User: The target is an RNA polymerase sigma-70 region 2 domain-containing protein from an unclassified Streptomyces, possibly just one domain of it.

Target sequence: MSSLTPDHAEARAQLELVFSKTYDLVLLTLTRLTAGDHAKAADLAEKVFVAAGHEYAHRTPGQWATWLRKTAGRVYDEDFLESCGVQP

Starting nanobody: DVQLVESGGGSVQAGGSLRLSCAASGKSISDYIMGWFRQAPGKEREGVAAGSTYYGFTYYADSVKGRFTVSLDNAENTVYLQMNSLKPEDTALYYCAARALGLPYYYPAYEQFYWGQGTQVTVSS

A model of the two together, with the target as the first chain:
Amino acid sequence: MSSLTPDHAEARAQLELVFSKTYDLVLLTLTRLTAGDHAKAADLAEKVFVAAGHEYAHRTPGQWATWLRKTAGRVYDEDFLESCGVQP
Amino acid sequence: DVQLVESGGGSVQAGGSLRLSCAASGKSISDYIMGWFRQAPGKEREGVAAGSTYYGFTYYADSVKGRFTVSLDNAENTVYLQMNSLKPEDTALYYCAARALGLPYYYPAYEQFYWGQGTQVTVSS
């Protein structure tokens, strides 16, 4: 039995609650970063929410929005670095 | 805006080690992705390593993984590249580079990177 299962379930439920309110923010951010490449922006947005699905910290909706915007920037910058020939 | 000065290059026998330094001024390295690139004569410039204290990551080219280590020291505003087990194919001009966080791919393209002057690394067999 996982000692953190109930806490992880609560964190996951909180993320799902904010998901519909923050999806447009993430997509807008990535659309601007990709200069209107909507297919790339959608692909990167998927990566942002995959990362969010592994995040179990409890956050207010505002704190989630901040985290998601920062994570969008990180995902975009990592995609750029991979184009430069380096890997994680 | 940010100014980068590399040092630590030189000549070394295969199997040896060198430590490159990149002293940054004008801006804090914590606001940038810091990277090392290299270019050998007749070859295209290639990425070697990169890191960010803001994002908390390090990245490496496959050819240097396990041999090279990038580190960032925010207090000294300096980036290092520890190069171990050097091979003749590591011979190149090594550049320190800085890229501001989250820059649009197409805007502003001309200010996406700041580059140092480069430091030569020569590895003899």

How does the nanobody sit?

Model: It lies mainly along the target's C-terminal helix and tail. Numbered sequentially, its CDR2 covers target K70 to P88, its CDR3 reaches target L33, A35, Y76, D77 and F80, and its framework meets target C84 and the tail. All structures and outcomes here come from computation, not experiment. Each variant is compared with the incumbent, the best design so far.

User: What about Y to Q at position 55 with R to V at position 99?

Model: In CDR2, Y55 lies against target G73, R74 and D77; in CDR3, R99 touches target F80. The calculation strongly disfavors the variant. No reliable pose emerges, and either edit could be responsible.

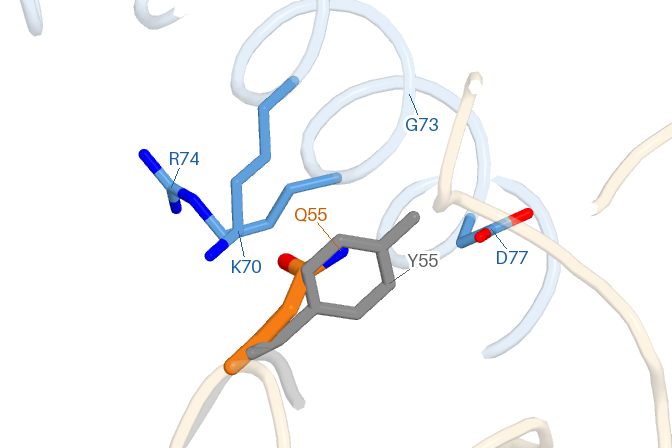
Y to Q at position 55, overlaid near target G73, R74 and D77, with the old side chain gray, the new orange and the target blue. Each close-up shows one of several predicted models, with close polar atoms joined by dashes; some don't hold up in repeat predictions, and the text doesn't count them.

User: A to S at position 50 and L to I at position 101?

Model: A50 rests on target L81, while L101 grazes target D77. This scores far below the incumbent. The binding mode becomes uncertain; a hydroxyl may suit the nonpolar L81 poorly.

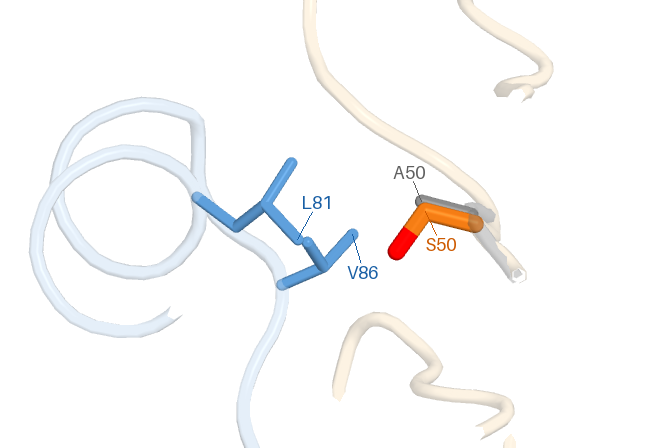
A to S at position 50, beside target L81 and V86.

User: Y to G at position 105 and P to N at position 108?

Model: Y105's backbone hydrogen-bonds to target L33 and Y76; P108 makes no lasting contact. The variant comes out ahead in the prediction and becomes the incumbent. G105 keeps the L33 bond, binder P104 gains contact with L33, and binder Y106 reaches target Y76 and D79. Together the edits probably let CDR3 resettle.

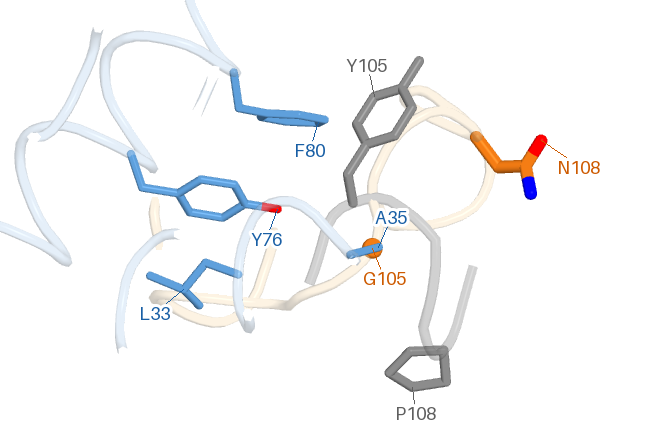
Y to G at position 105 and P to N at position 108, with target L33, Y76 and F80.

User: Y to T at position 55 alone?

Model: Y55 spans target G73, R74 and D77, hydrogen-bonding to G73 and D77. Predicted affinity is much lower. T55 keeps the D77 bond but no longer reaches R74, the pose moves, and binder F57 leaves target E78 and L81. The ring's broad surface apparently matters.

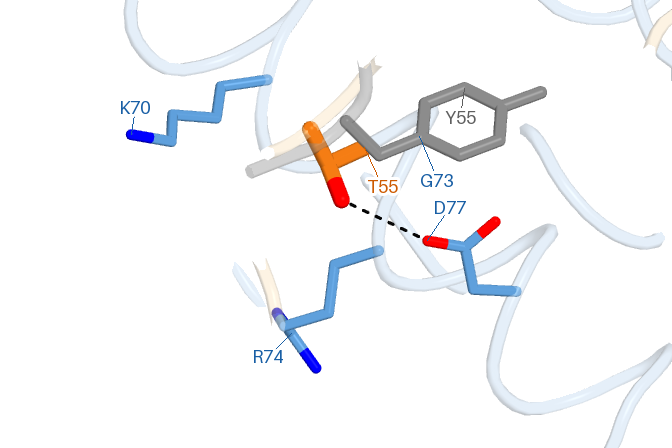
Y to T at position 55, near target G73, R74 and D77.

User: Y to T at position 55 with A to V at position 109?

Model: Y55 sits as before, and A109 touches target F80. The pair falls far behind in the prediction. T55 touches only target G73, and V109 meets target S83, evidently without making up for the missing ring.

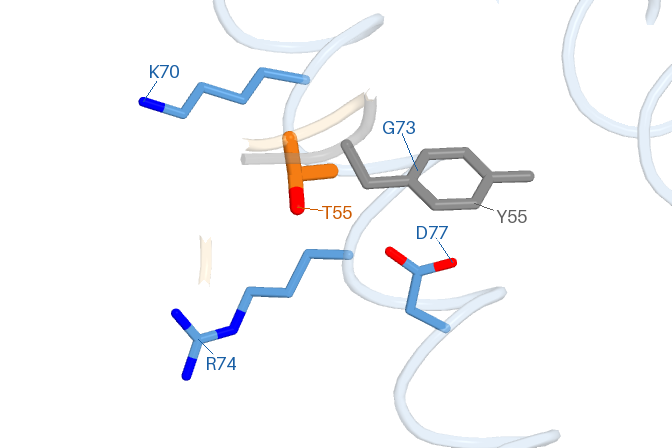
Y to T at position 55, with target K70, G73, R74 and D77.

User: Y to W at position 55 and G to W at position 105?

Model: Y55 covers the helix, and G105 bonds to target L33's backbone. The calculation disfavors this variant. W55 retains most of tyrosine's contacts, but W105 trades L33 for target Y76 and F80, and binder P104 and Y106 lose contacts. Bulk at 105 may displace the loop.

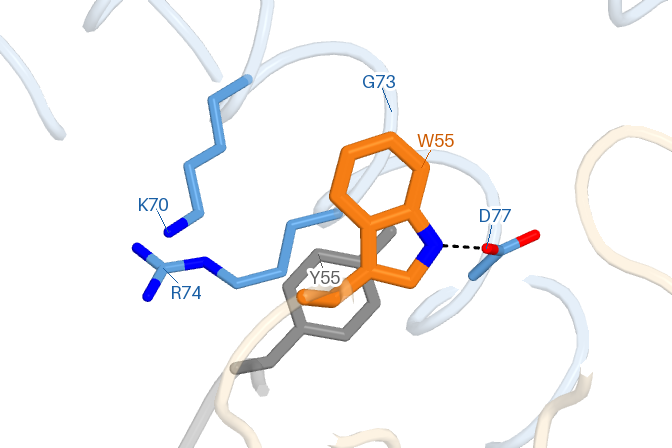
Y to W at position 55, against target K70, G73, R74 and D77.

User: Y to K at position 55 and R to K at position 99?

Model: Y55 hydrogen-bonds to target D77, with which R99 forms a salt bridge in the incumbent. The variant scores far below, without a dependable pose. Positive charge alone seems insufficient to replace this pair.

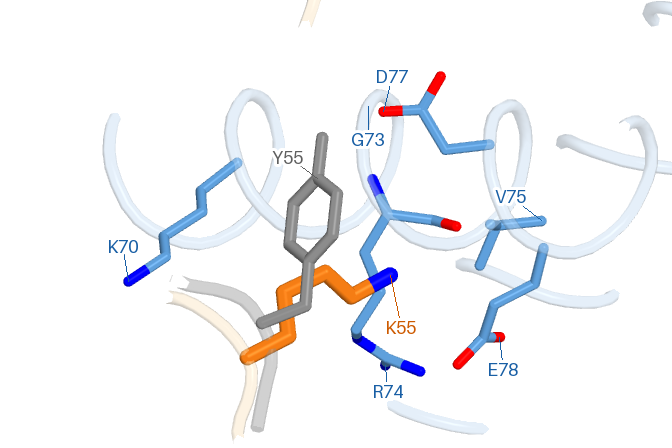
Y to K at position 55, overlaid near target R74, D77 and E78.

User: Y to R at position 59 and F to V at position 113?

Model: Y59 hydrogen-bonds to target E78 and covers L81 and the tail; F113 lies on target F80 and C84. Predicted affinity drops. R59 forms a salt bridge with E78 but leaves L81, V113 hardly reaches F80, and the pose changes. Lost nonpolar contact probably outweighs the charge pairing.

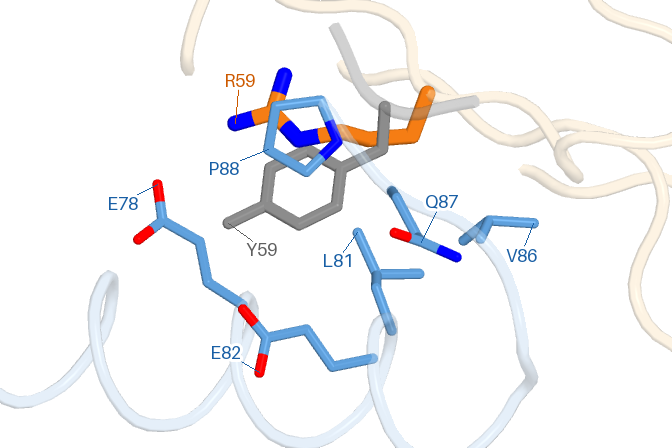
Y to R at position 59, near target E78, L81 and V86.

User: L to Y at position 101 and Y to F at position 106?

Model: L101 brushes target D77; Y106 contacts target Y76 and F80 and hydrogen-bonds to D79. This comes out behind in the prediction. Y101 adds no contact, and F106 moves to target A35, perhaps because it lacks the hydroxyl for D79.

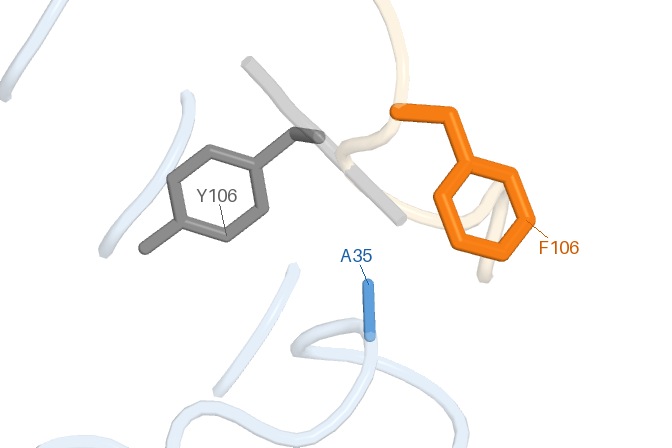
Y to F at position 106, near target A35.

User: L to R at position 103 and Y to N at position 110?

Model: L103 bonds to target Y76 through its backbone, and Y110 has no persistent contact. The calculation favors the variant, making it the incumbent. R103 keeps that bond, N110 stays clear, and binder Y106 loses its bond to target D79. The contacts do not explain the gain.

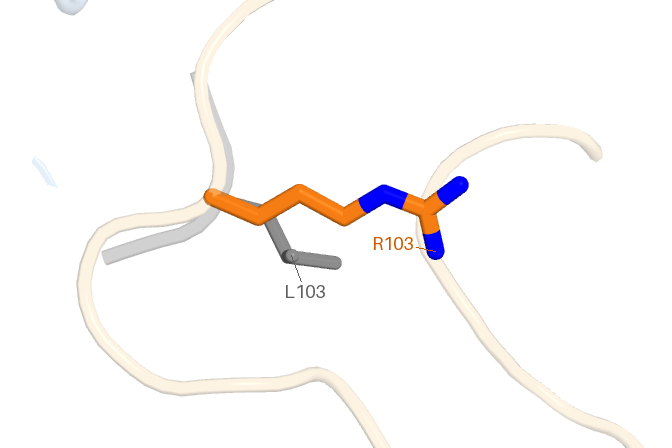
L to R at position 103, with no target residue close enough to draw.

User: Q to F at position 112?

Model: Q112 rests against target F80. The variant scores below the incumbent. F112 makes no stable contact, suggesting the rigid ring cannot settle where glutamine does.

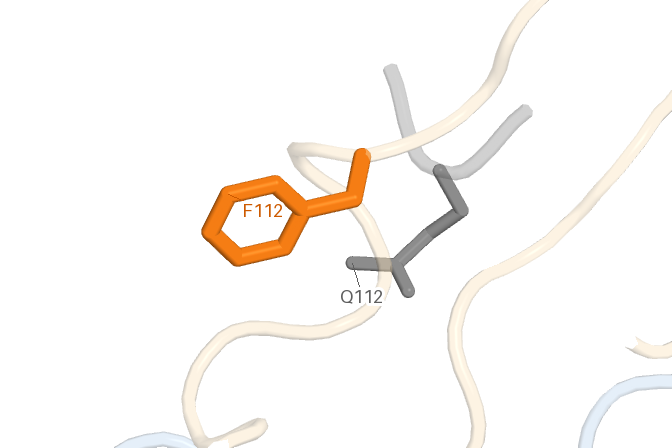
Q to F at position 112, with no target residue within drawing range.

User: T to R at position 58 and G to L at position 102?

Model: T58 skims target Q87 and P88, and G102's backbone bonds to target D77. Predicted affinity falls sharply. The model finds no convincing pose; leucine may be unwelcome beside the charged D77, though either edit could be the cause.

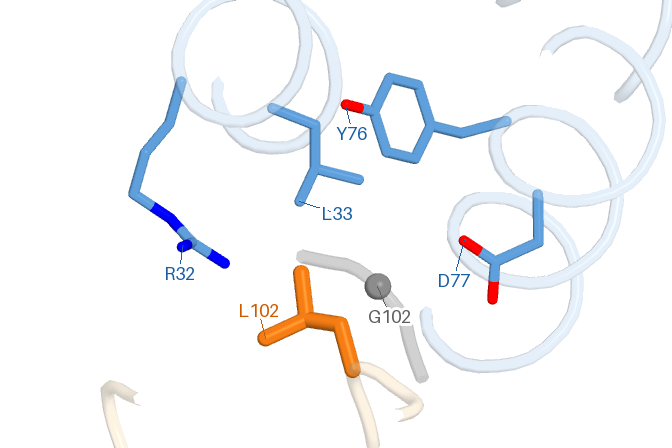
G to L at position 102, overlaid near target L33, Y76 and D77.

User: F to W at position 57 and Y to P at position 106?

Model: F57 lies on target E78 and L81, while Y106 by now only grazes target F80. The variant scores above the incumbent and replaces it. W57 keeps both contacts and adds a hydrogen bond to E78, which phenylalanine's ring cannot donate. P106 touches little, but neighboring Y107 gains target K40 and S83. Either edit may contribute.

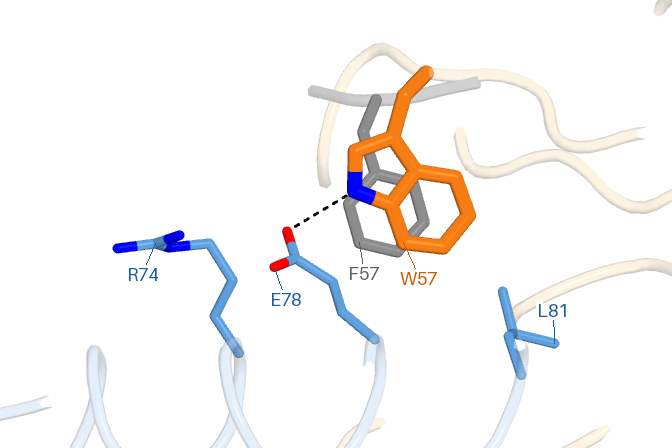
F to W at position 57, beside target R74, E78 and L81.

User: R to F at position 99?

Model: R99 pairs with target D77 and leans on F80. The edit is heavily disfavored by the calculation. No trustworthy pose remains, likely because phenylalanine cannot supply the salt bridge.

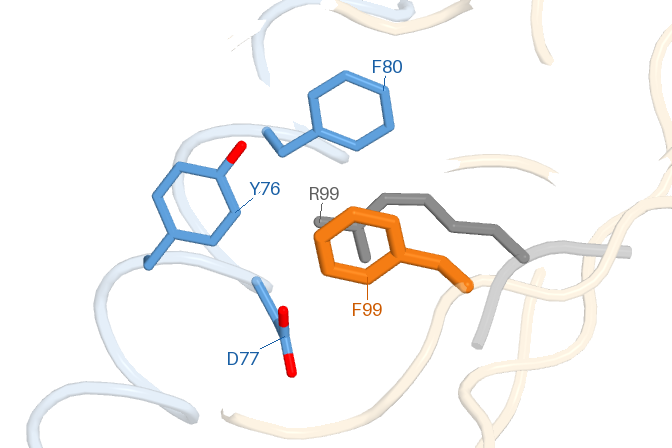
R to F at position 99, near target Y76, D77 and F80.

User: W to R at position 57 and N to P at position 108?

Model: W57 contacts target E78 and L81; N108 brushes target F80. Predicted affinity is essentially unchanged, so the incumbent stays. R57 forms a salt bridge with E78 but leaves L81 and approaches the like-charged target R74, effects that may cancel. P108 makes no lasting contact.

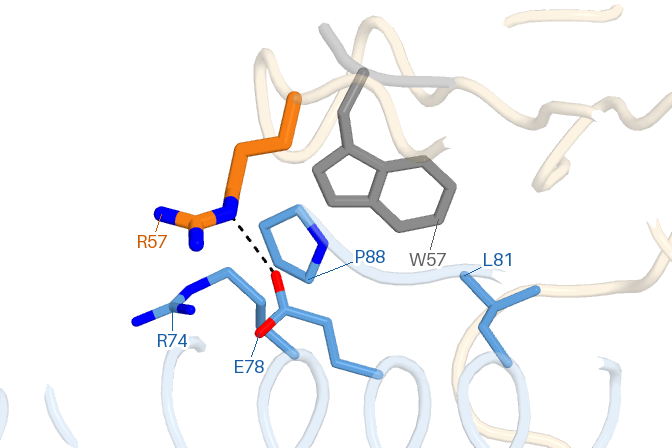
W to R at position 57, near target R74, E78 and L81.

User: G to N at position 102?

Model: G102 offers only a backbone bond to target D77. The variant comes out ahead in the prediction and is carried forward. N102 keeps that bond and adds side-chain hydrogen bonds to D77 and target G73's backbone. A small amide seems well matched to this polar spot.

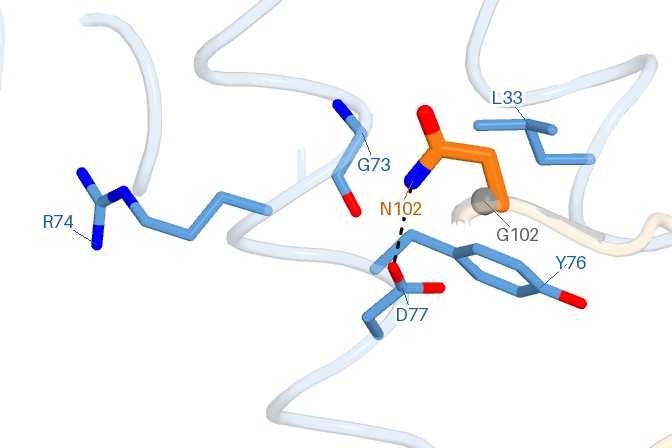
G to N at position 102, beside target G73 and D77.

User: G to S at position 105 and F to I at position 113?

Model: G105 bonds to target L33, and F113 touches target F80. The pair scores well below the incumbent. I113 still meets F80, but S105 loses L33, and binder Y107 leaves target K40, Y76 and D79. This loop arrangement may depend on glycine's flexibility.

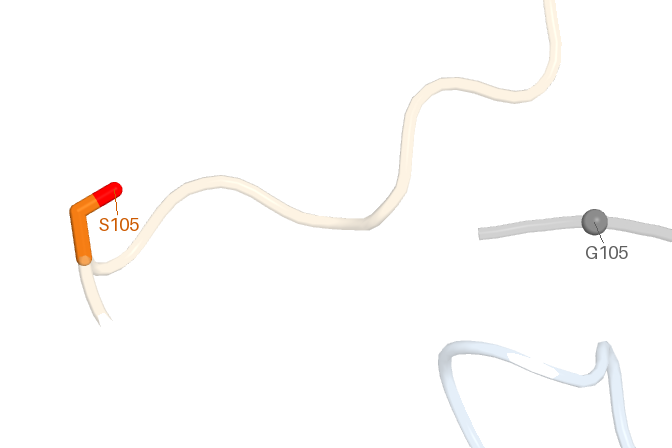
G to S at position 105, with no target residue near enough to draw.

User: I to L at position 33 and P to F at position 104?

Model: In CDR1, I33 touches target D77 and L81; P104 sits on target L33. The calculation disfavors this by a wide margin. The new leucine keeps its contacts, but F104 swings to target K70, and binder positions 102, 103 and 105 lose hydrogen bonds. Proline probably helps hold the loop's shape.

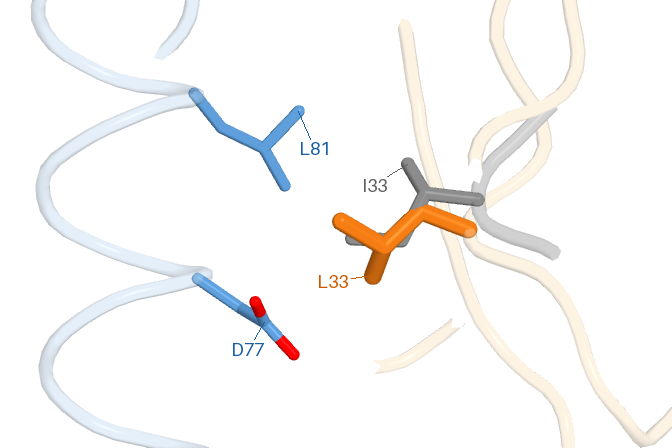
I to L at position 33, against target D77 and L81.

User: I to V at position 33 and Y to V at position 107?

Model: I33 meets target D77 and L81; Y107 spans target K40, Y76, D79, F80 and S83, hydrogen-bonding to D79. Predicted affinity is lower. V33 keeps only L81 and V107 only F80, so the shorter side chains likely cover too little.

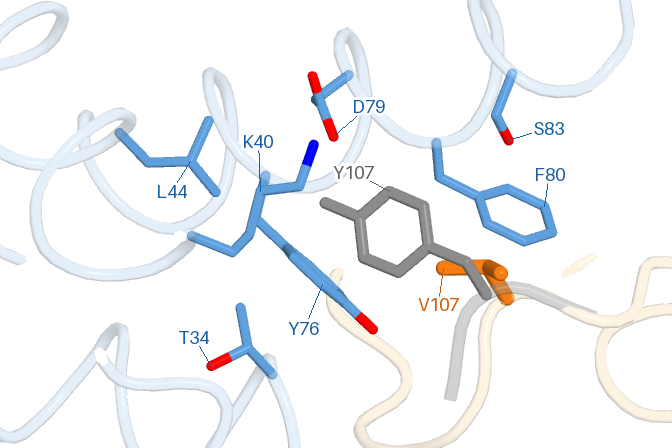
Y to V at position 107, among target K40, Y76, D79, F80 and S83.

User: Which design is best overall, and what does this target want?

Model: The incumbent with W57, N102, R103, G105, P106, N108 and N110 scores far above the start, with a confidently predicted interface.

Final sequence: DVQLVESGGGSVQAGGSLRLSCAASGKSISDYIMGWFRQAPGKEREGVAAGSTYYGWTYYADSVKGRFTVSLDNAENTVYLQMNSLKPEDTALYYCAARALNRPGPYNANEQFYWGQGTQVTVSS

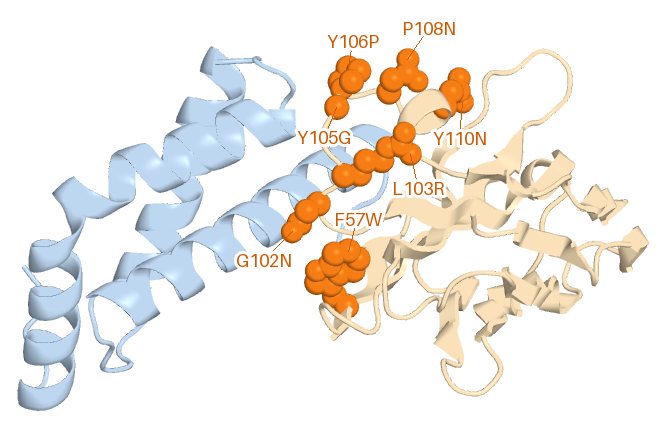
The final complex, target pale blue and binder pale orange, with side chains differing from the start as orange spheres.

The predictions favor surrounding target D77 with polar partners from the binder: R99 for a salt bridge, N102 for hydrogen bonds, and Y55 for both a hydrogen bond and broad ring contact. Binder W57 and Y59 cover target E78 and L81, with I33 and A50 also against L81, while Y107, Q112 and F113 gather around target F80. Binder P104 and G105 hold CDR3 against target L33.

The calculations argue against a small residue at 55 or phenylalanine at 99 or 112. Less certainly, since those edits come in pairs, they discourage shrinking 107 or 113, replacing P104 or G105, and trading aromatic coverage for charge at 59.